# Reading a binder interface on the ribonuclease P protein

An arginine projects from one strand of the target, close to several methionines, in a site otherwise rich in lysine and arginine. That target is the protein component of ribonuclease P from Saprospirales, and its partner here is a 91-residue minibinder. Every structure and every effect on binding below comes from computational prediction, not measurement.

Target sequence: MSGFTRQERLKSRKTIGRLMKEGHTYMAYPLRVSWLEGCDDAGGTQVAVSVPKRHFKTAVQRNRLKRRIREAYRLHKEEWYARLGDRPVSLMLMYIAKEELPYREIEAGIAKMIRKFSD

Starting binder: MNYEFEFNGVTVSVRVQRIENDDGSLYTSANPVLDVSEDDLIPAFTFELSEDGLEAYYLDDFYDEDSEELFKELEINEEAMKEIALKAMEQ

The two are predicted to dock like this:
């Protein structure tokens, strides 16, 4: 199971472009977090996950990391919404570690993302 | 800070940010974005400069065939975008 519903996945090229051009960015190692208030769909957070090819050459490895990141987000989603309230957010999570870290460290990154979030 | 550059007939907007790590150290992030047309913005790499050097991240998870063909046609690649990113960081 991928850990997200279709409505929770950020897919819009326009919105991803705006995220990179105008978004707020901070570190929650092993994740680089970018966010922008607003999304194309009504309500909630839409999430894009990226595992760039630089350190992970096979699609299998990258997809496994993406699934772990999505699962960690899904399991902490209630804490995220408690932090946000009802604000719509477009969120991009980029994995920047040079090796595949244990799930607990990816989960710690999600927890750090939530703790450090401020507008 | 956003800085605009012209590259092979397209405007490249570069977002430059200073970002703090948990240990208090800083790095600079530069995000070139192609302003192709109204409401058509295509990110073209992310560059991060720290004490350990420059890292480049290709955002292939977000590209479709049209984006990749445009990158090929306009010679959008890591080296070209790195030159632009470094110029933006020097502002």
């Amino acid at each position: 199971m991928s850990g997200f519903t279709r409505q929770e996945r950020l897919k819009s090229r326009k919105t991803i472009g705006r995220l990179m051009k105008e978004g707020h960015t901070y570190m929650a190692y092993p994740l680089r977090v970018s966010w922008l208030e607003g999304c194309d769909d009504a309500g909630g957070t839409q999430v894009a996950v990226s595992v760039p090819k630089r350190h992970f050459k096979t699609a299998v490895q990258r997809n496994r990391l993406k699934r772990r990141i999505r699962e960690a987000y899904r399991l902490h989603k209630e804490e995220w919404y408690a932090r946000l309230g009802d604000r719509p957010v477009s969120l991009m999570l980029m994995y920047i570690a040079k090796e595949e870290l244990p799930y607990r460290e990816i989960e710690a990154g999600i927890a750090k993302m939530i703790r450090k979030f401020s507008d | 800070m956003n800085y605009e550059f012209e590259f092979n007939g397209v405007t490249v907007s570069v977002r430059v940010q200073r970002i703090e790590n948990d240990d208090g150290s800083l790095y600079t992030s530069a995000n070139p974005v192609l302003d192709v047309s109204e409401d058509d913005l295509i990110p073209a790499f992310t560059f991060e400069l720290s004490e350990d050097g420059l890292e480049a991240y290709y955002l292939d998870d977000f590209y479709d065939e049209d984006s990749e063909e445009l990158f090929k046609e306009l010679e959008i690649n890591e080296e070209a975008m790195k030159e632009i990113a470094l110029k933006a960081m020097e502002q």

Each variant makes replacements in the working design, the best binder so far, and is compared with it.

## R15Q and T46V

Problem: Do R15Q and T46V leave predicted binding intact?

Solution: Yes, and they improve it. On the binder's second strand, Gln15 keeps Arg15's hydrogen bond to the backbone of target Gly23, though not those to Lys21 and Glu22. On the fifth strand, Val46 rests against target Arg32 and Met94, where threonine made only glancing contacts. Less positive charge or better nonpolar packing could explain the gain. Both replacements enter the working design.

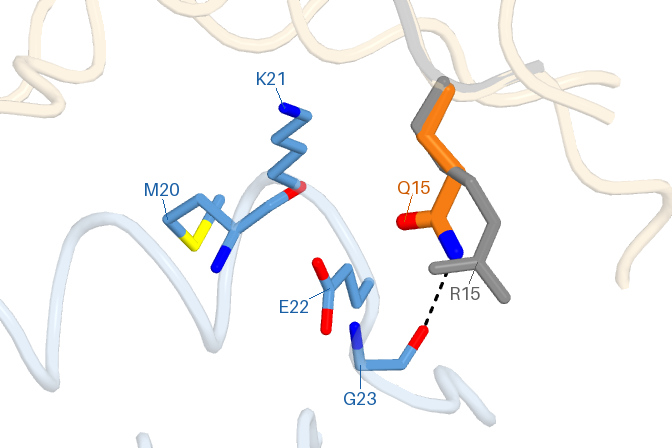
R15Q beside target Met20 to Gly23, with the old side chain gray, the new one orange and target residues blue. Throughout, dashed lines are the polar contacts of just the one model drawn; the description keeps to bonds found in a majority of the models.

## I19E and D40E

Problem: Are I19E and D40E a predicted gain, loss or wash?

Solution: A loss. The binder's Ile19 lies against target Thr25 and Tyr26, while glutamate only grazes Thr25. Lengthening binder Asp40 costs its salt bridge to target Arg13. Either change could be responsible, and neither is kept.

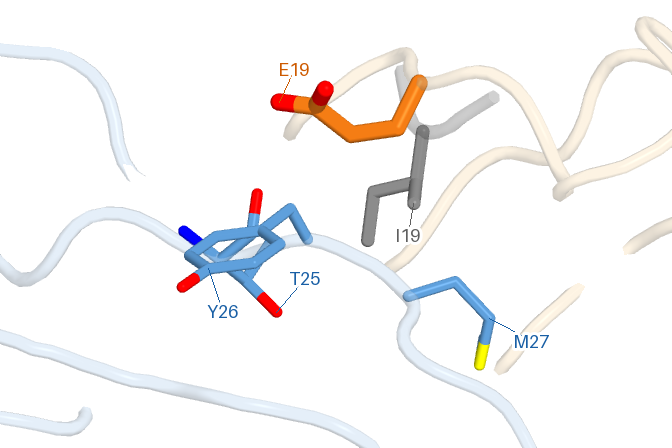
I19E near target Thr25, Tyr26 and Met27.

## D60M

Problem: Does the D60M variant outperform the working design in predicted binding?

Solution: No, it underperforms badly. Asp60, in a binder loop, leans on target Lys53, whereas methionine finds no lasting partner. Neighboring binder Asp61 also loses its hydrogen bond to target Ser50, suggesting that the disturbance spreads along the loop. Asp60 stays.

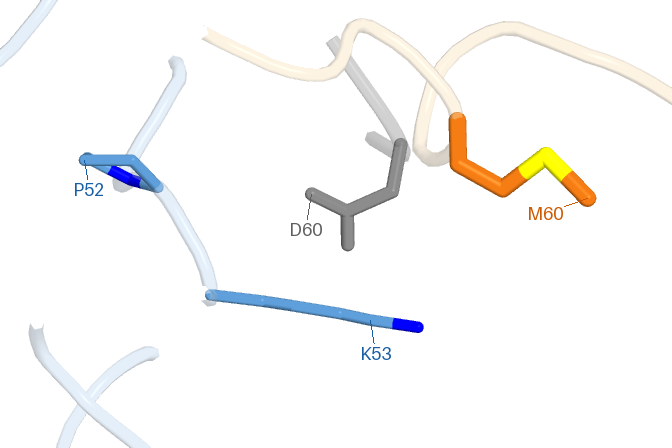
D60M near target Pro52 and Lys53.

## S13L and Q15P

Problem: Is predicted binding diminished in the S13L and Q15P variant?

Solution: Yes, it is diminished. Binder Leu13 touches target Lys21 as serine does, but Pro15 gives up the contact with target Glu22 and the hydrogen bond to Gly23. Proline has no hydrogen-bond donor and fits strands poorly, making it the likelier, though unproven, cause. Both are dropped.

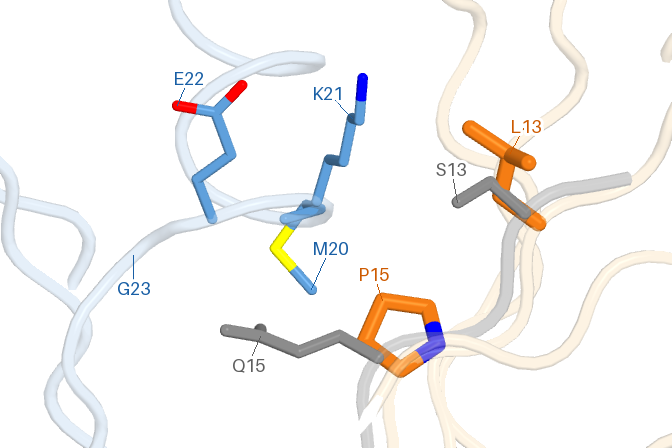
Q15P and S13L near target Met20 to Gly23.

## E48M

Problem: Does E48M leave predicted binding intact?

Solution: Yes, and it improves it. On the binder's fifth strand, Glu48 forms a salt bridge with target Arg32, while Met48 packs against that arginine instead. Arginine offers a hydrocarbon stem and a flat face as well as a charge, and a flexible nonpolar partner may cover them without the cost of stripping water from an acid. Met48 joins the working design.

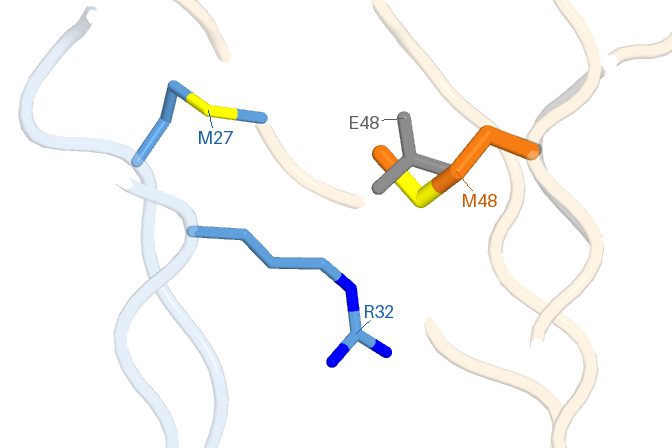
E48M near target Met27 and Arg32.

## P32L and D61E

Problem: In the predictions, are P32L and D61E a gain, loss or wash?

Solution: A wash. Binder position 32 makes no steady target contact with either side chain. In the binder loop, Glu61 preserves aspartate's hydrogen bonds to target Ser50 and the Val51 backbone, along with its salt bridge to Lys66. Either acid appears to fit, and the working design is unchanged.

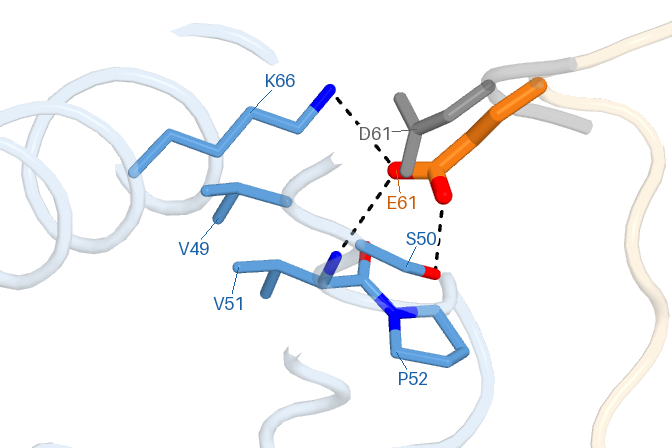
D61E near target Ser50, Val51 and Lys66.

## L59I and D60M

Problem: Is the L59I and D60M variant predicted to outperform the working design?

Solution: No, it underperforms. Binder Ile59 sits more firmly on target Met20 than leucine does, but Met60 again abandons target Lys53, losing both packing and a salt bridge. The earlier D60M result points to methionine as the liability. Neither is kept.

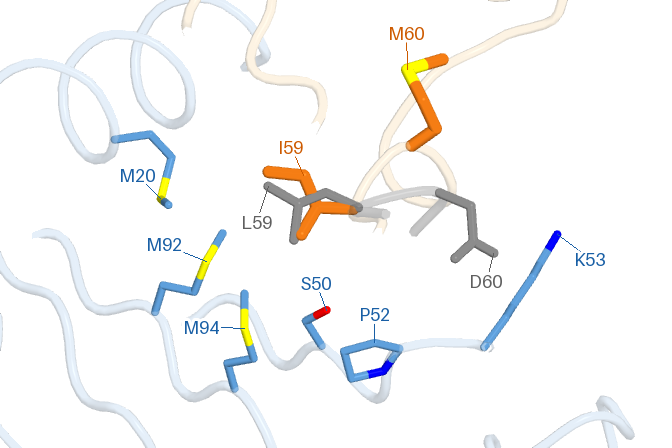
L59I and D60M near target Met20, Lys53, Met92 and Met94.

## D66E

Problem: Is modelled binding diminished in the D66E variant?

Solution: No, it is about the same. Asp66, on the binder's first helix, has no regular partner on the target, and the longer glutamate merely brushes target Arg13. The extra reach seems to offer little, so Asp66 remains.

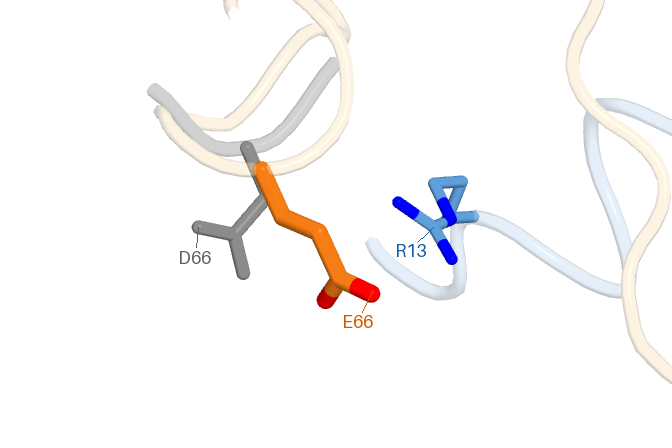
D66E near target Arg13.

## M48Y and L59F

Problem: Do M48Y and L59F leave predicted binding intact?

Solution: No, they impair it severely. Binder Tyr48 leaves target Arg32 for Ile96. Binder Phe59 presses on target Met20, Met92 and Met94, which leucine only skims, yet the binder loses its links to target Arg54 and Asp61's hydrogen bond to target Ser50. One or both rings may push the surrounding interface out of place. Both are discarded.

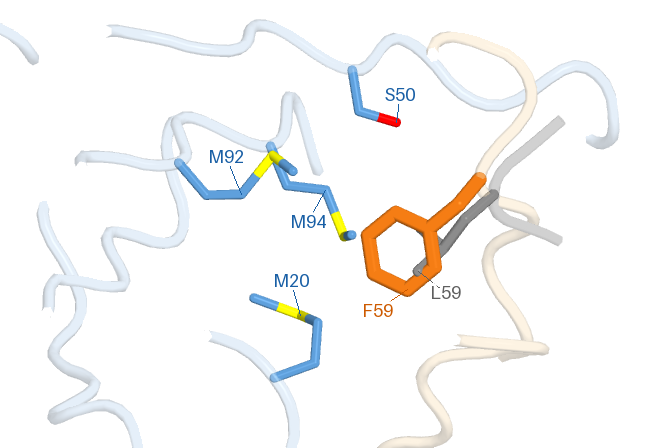
L59F near target Met20, Ser50, Met92 and Met94.

## Q17S and L59V

Problem: Do Q17S and L59V come out as a predicted gain, loss or wash?

Solution: A loss. The binder's Gln17 hydrogen-bonds to both the side chain and backbone of target Thr25, which serine is apparently too short to reach. Binder Val59 grazes even less of the target than leucine. The two shortenings cannot be judged separately, and both are dropped.

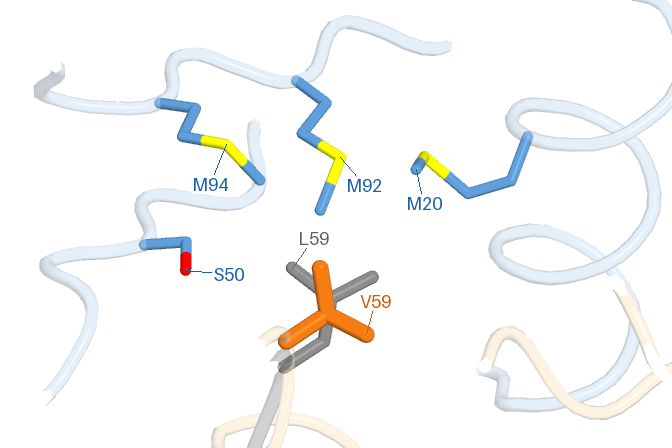
L59V near target Met20, Ser50, Met92 and Met94.

## Q15N and E55V

Problem: Does the Q15N and E55V variant outperform the working design in modelled binding?

Solution: No, they perform alike. Binder Asn15 shifts glutamine's backbone hydrogen bond from target Gly23 to Lys21. On the binder's sixth strand, Val55 trades salt bridges with target Arg54 and Lys98 for packing on Arg54. The new contacts may offset the old, and neither replacement is adopted.

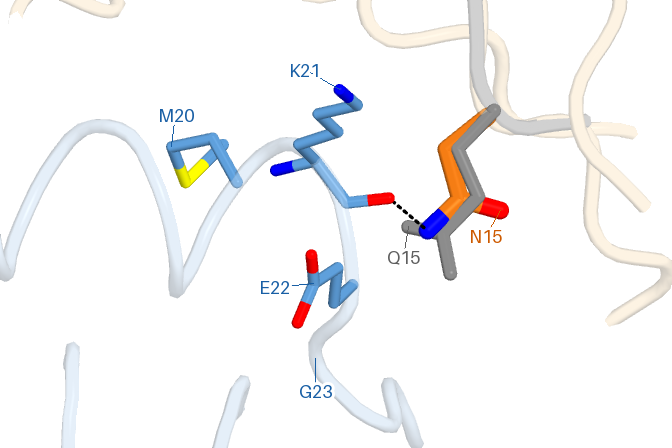
Q15N near target Met20 to Gly23.

## Q15K and N31D

Problem: Is predicted binding diminished in the Q15K and N31D variant?

Solution: No, it is undiminished, though no better. Binder Lys15 hydrogen-bonds to the backbone of target Met20 and Gly23, so positive charge seems tolerable here. Binder Asp31 turns asparagine's hydrogen bond with target Arg32 into a salt bridge but loses the one to the Met20 backbone. The working design stands.

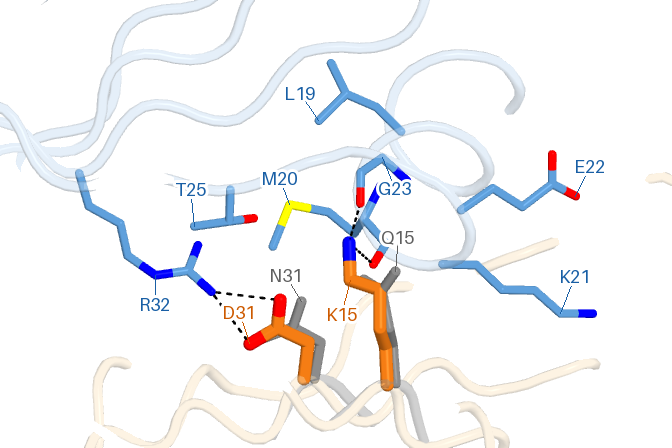
Q15K and N31D near target Met20, Lys21, Gly23 and Arg32.

## E68I

Problem: Does E68I leave computed binding intact?

Solution: Yes, essentially untouched. Neither side chain at this position on the binder's first helix engages the target, which probably explains the indifference. Glu68 stays.

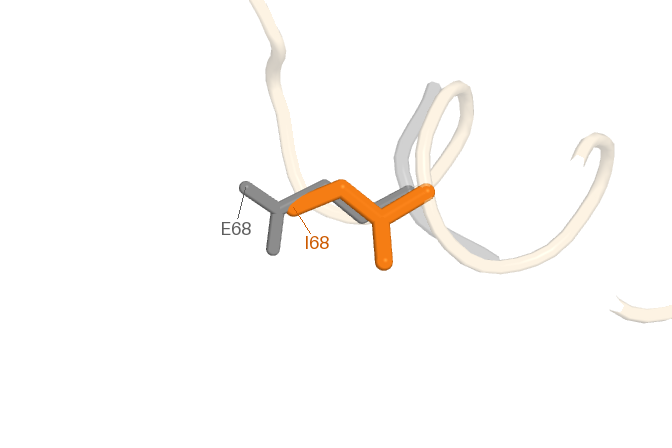
E68I, with no target residue near enough to draw.

## D35Q and Y58M

Problem: Are D35Q and Y58M predicted to be a gain, loss or wash?

Solution: A wash. On the binder's third strand, Gln35 swaps a salt bridge to target Lys21 for a hydrogen bond, suggesting that a neutral polar partner suffices. Binder Met58, like tyrosine, only brushes target Pro52. Neither is carried forward.

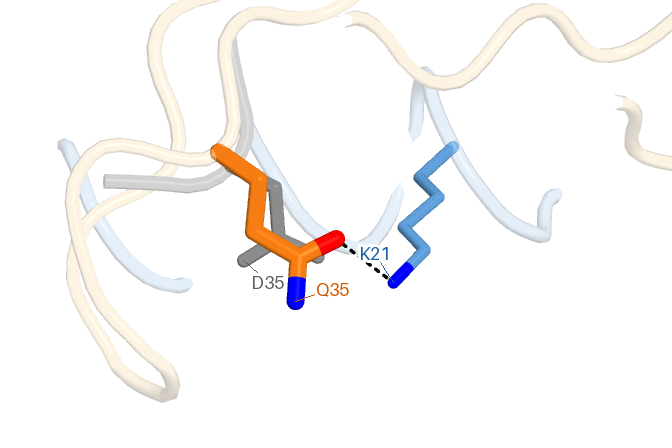
D35Q near target Lys21.

## D35I and V46R

Problem: Does the D35I and V46R variant outperform the working design in predicted binding?

Solution: No, it falls far behind. Binder Ile35 cannot replace the salt bridge to target Lys21. Binder Arg46 touches target Met20 and Met94 and hydrogen-bonds to Ser34, but brings positive charge close to target Arg32, where valine simply packs. Repulsion and the lost polar contact may both contribute. The pair is rejected.

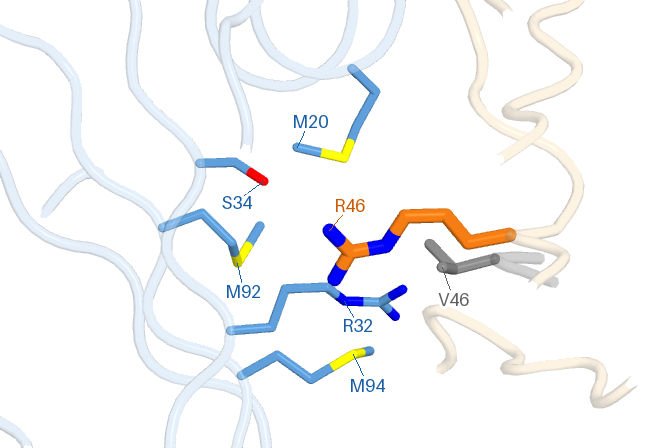
V46R near target Met20, Arg32, Ser34 and Met94.

## D60P and D64T

Problem: Is binding expected to diminish in the D60P and D64T variant?

Solution: No, it holds about level. The binder loop loses salt bridges from Asp60 to target Lys53 and from Asp64 to target Arg13. Unlike methionine, however, Pro60 still rests on Lys53, and binder Tyr58 gains a backbone hydrogen bond to that lysine. Staying seated there may matter more than charge. The working design keeps both aspartates.

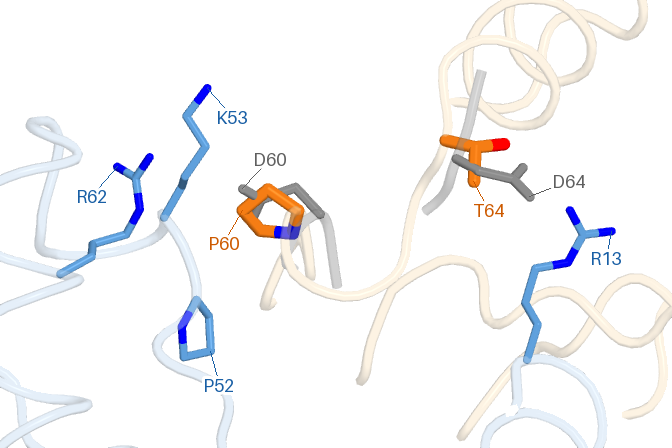
D60P and D64T near target Arg13, Pro52 and Lys53.

## N2K and Y63W

Problem: Do N2K and Y63W leave predicted binding intact?

Solution: Yes, and they improve it. On the binder's first strand, Lys2 exchanges asparagine's hydrogen bond to the target's Lys21 backbone for packing on Glu22, one of the site's few acids. In the binder loop, Trp63 just reaches target Lys53, whereas tyrosine has no steady contact. These modest changes do not clearly explain the gain. Both are kept.

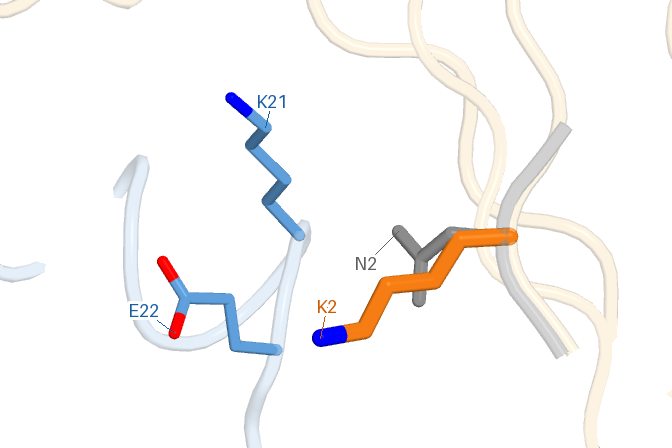
N2K near target Lys21 and Glu22.

## What this target wants

The best design carries N2K, R15Q, T46V, E48M and Y63W. Its interface is confidently modelled, and its predicted binding is far better than the starting binder's.

Final binder: MKYEFEFNGVTVSVQVQRIENDDGSLYTSANPVLDVSEDDLIPAFVFMLSEDGLEAYYLDDFWDEDSEELFKELEINEEAMKEIALKAMEQ

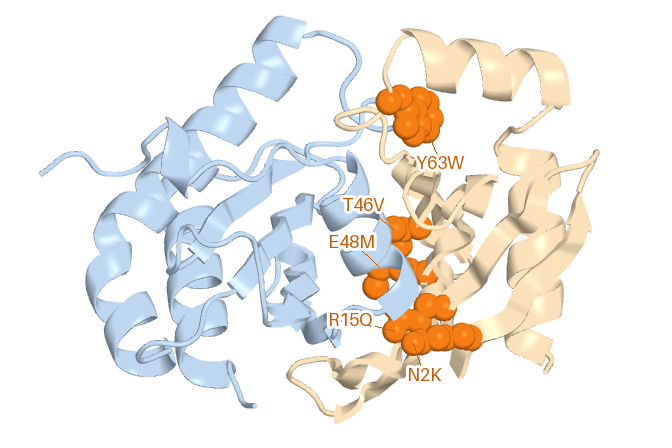
The final complex, with the target pale blue, the binder pale orange and the side chains changed from the start as orange spheres.

The predictions favor nonpolar side chains at binder positions 46 and 48, here valine and methionine, against target Arg32. Binder Ile19 covers target Thr25 to Met27, while Tyr57, Leu59 and Phe62 meet the target's nonpolar patch around Met20, Met92 and Met94. Hydrogen-bonding side chains suit binder positions 15, 17 and 35, facing target Lys21 to Thr25.

In the models, binder position 60 needs to stay against target Lys53, as aspartate and proline do, and position 61 accepts either acid for target Ser50 and Lys66. Other binder acids, including Asp40, pair with the target's basic side chains, though not every salt bridge appears necessary.

The clearest replacement to avoid is methionine at binder position 60. With less certainty, since they appear only in pairs, the predictions also disfavor proline at 15, shortening Gln17, glutamate at 19 or 40, isoleucine at 35, arginine at 46 and aromatic rings at 48 or 59.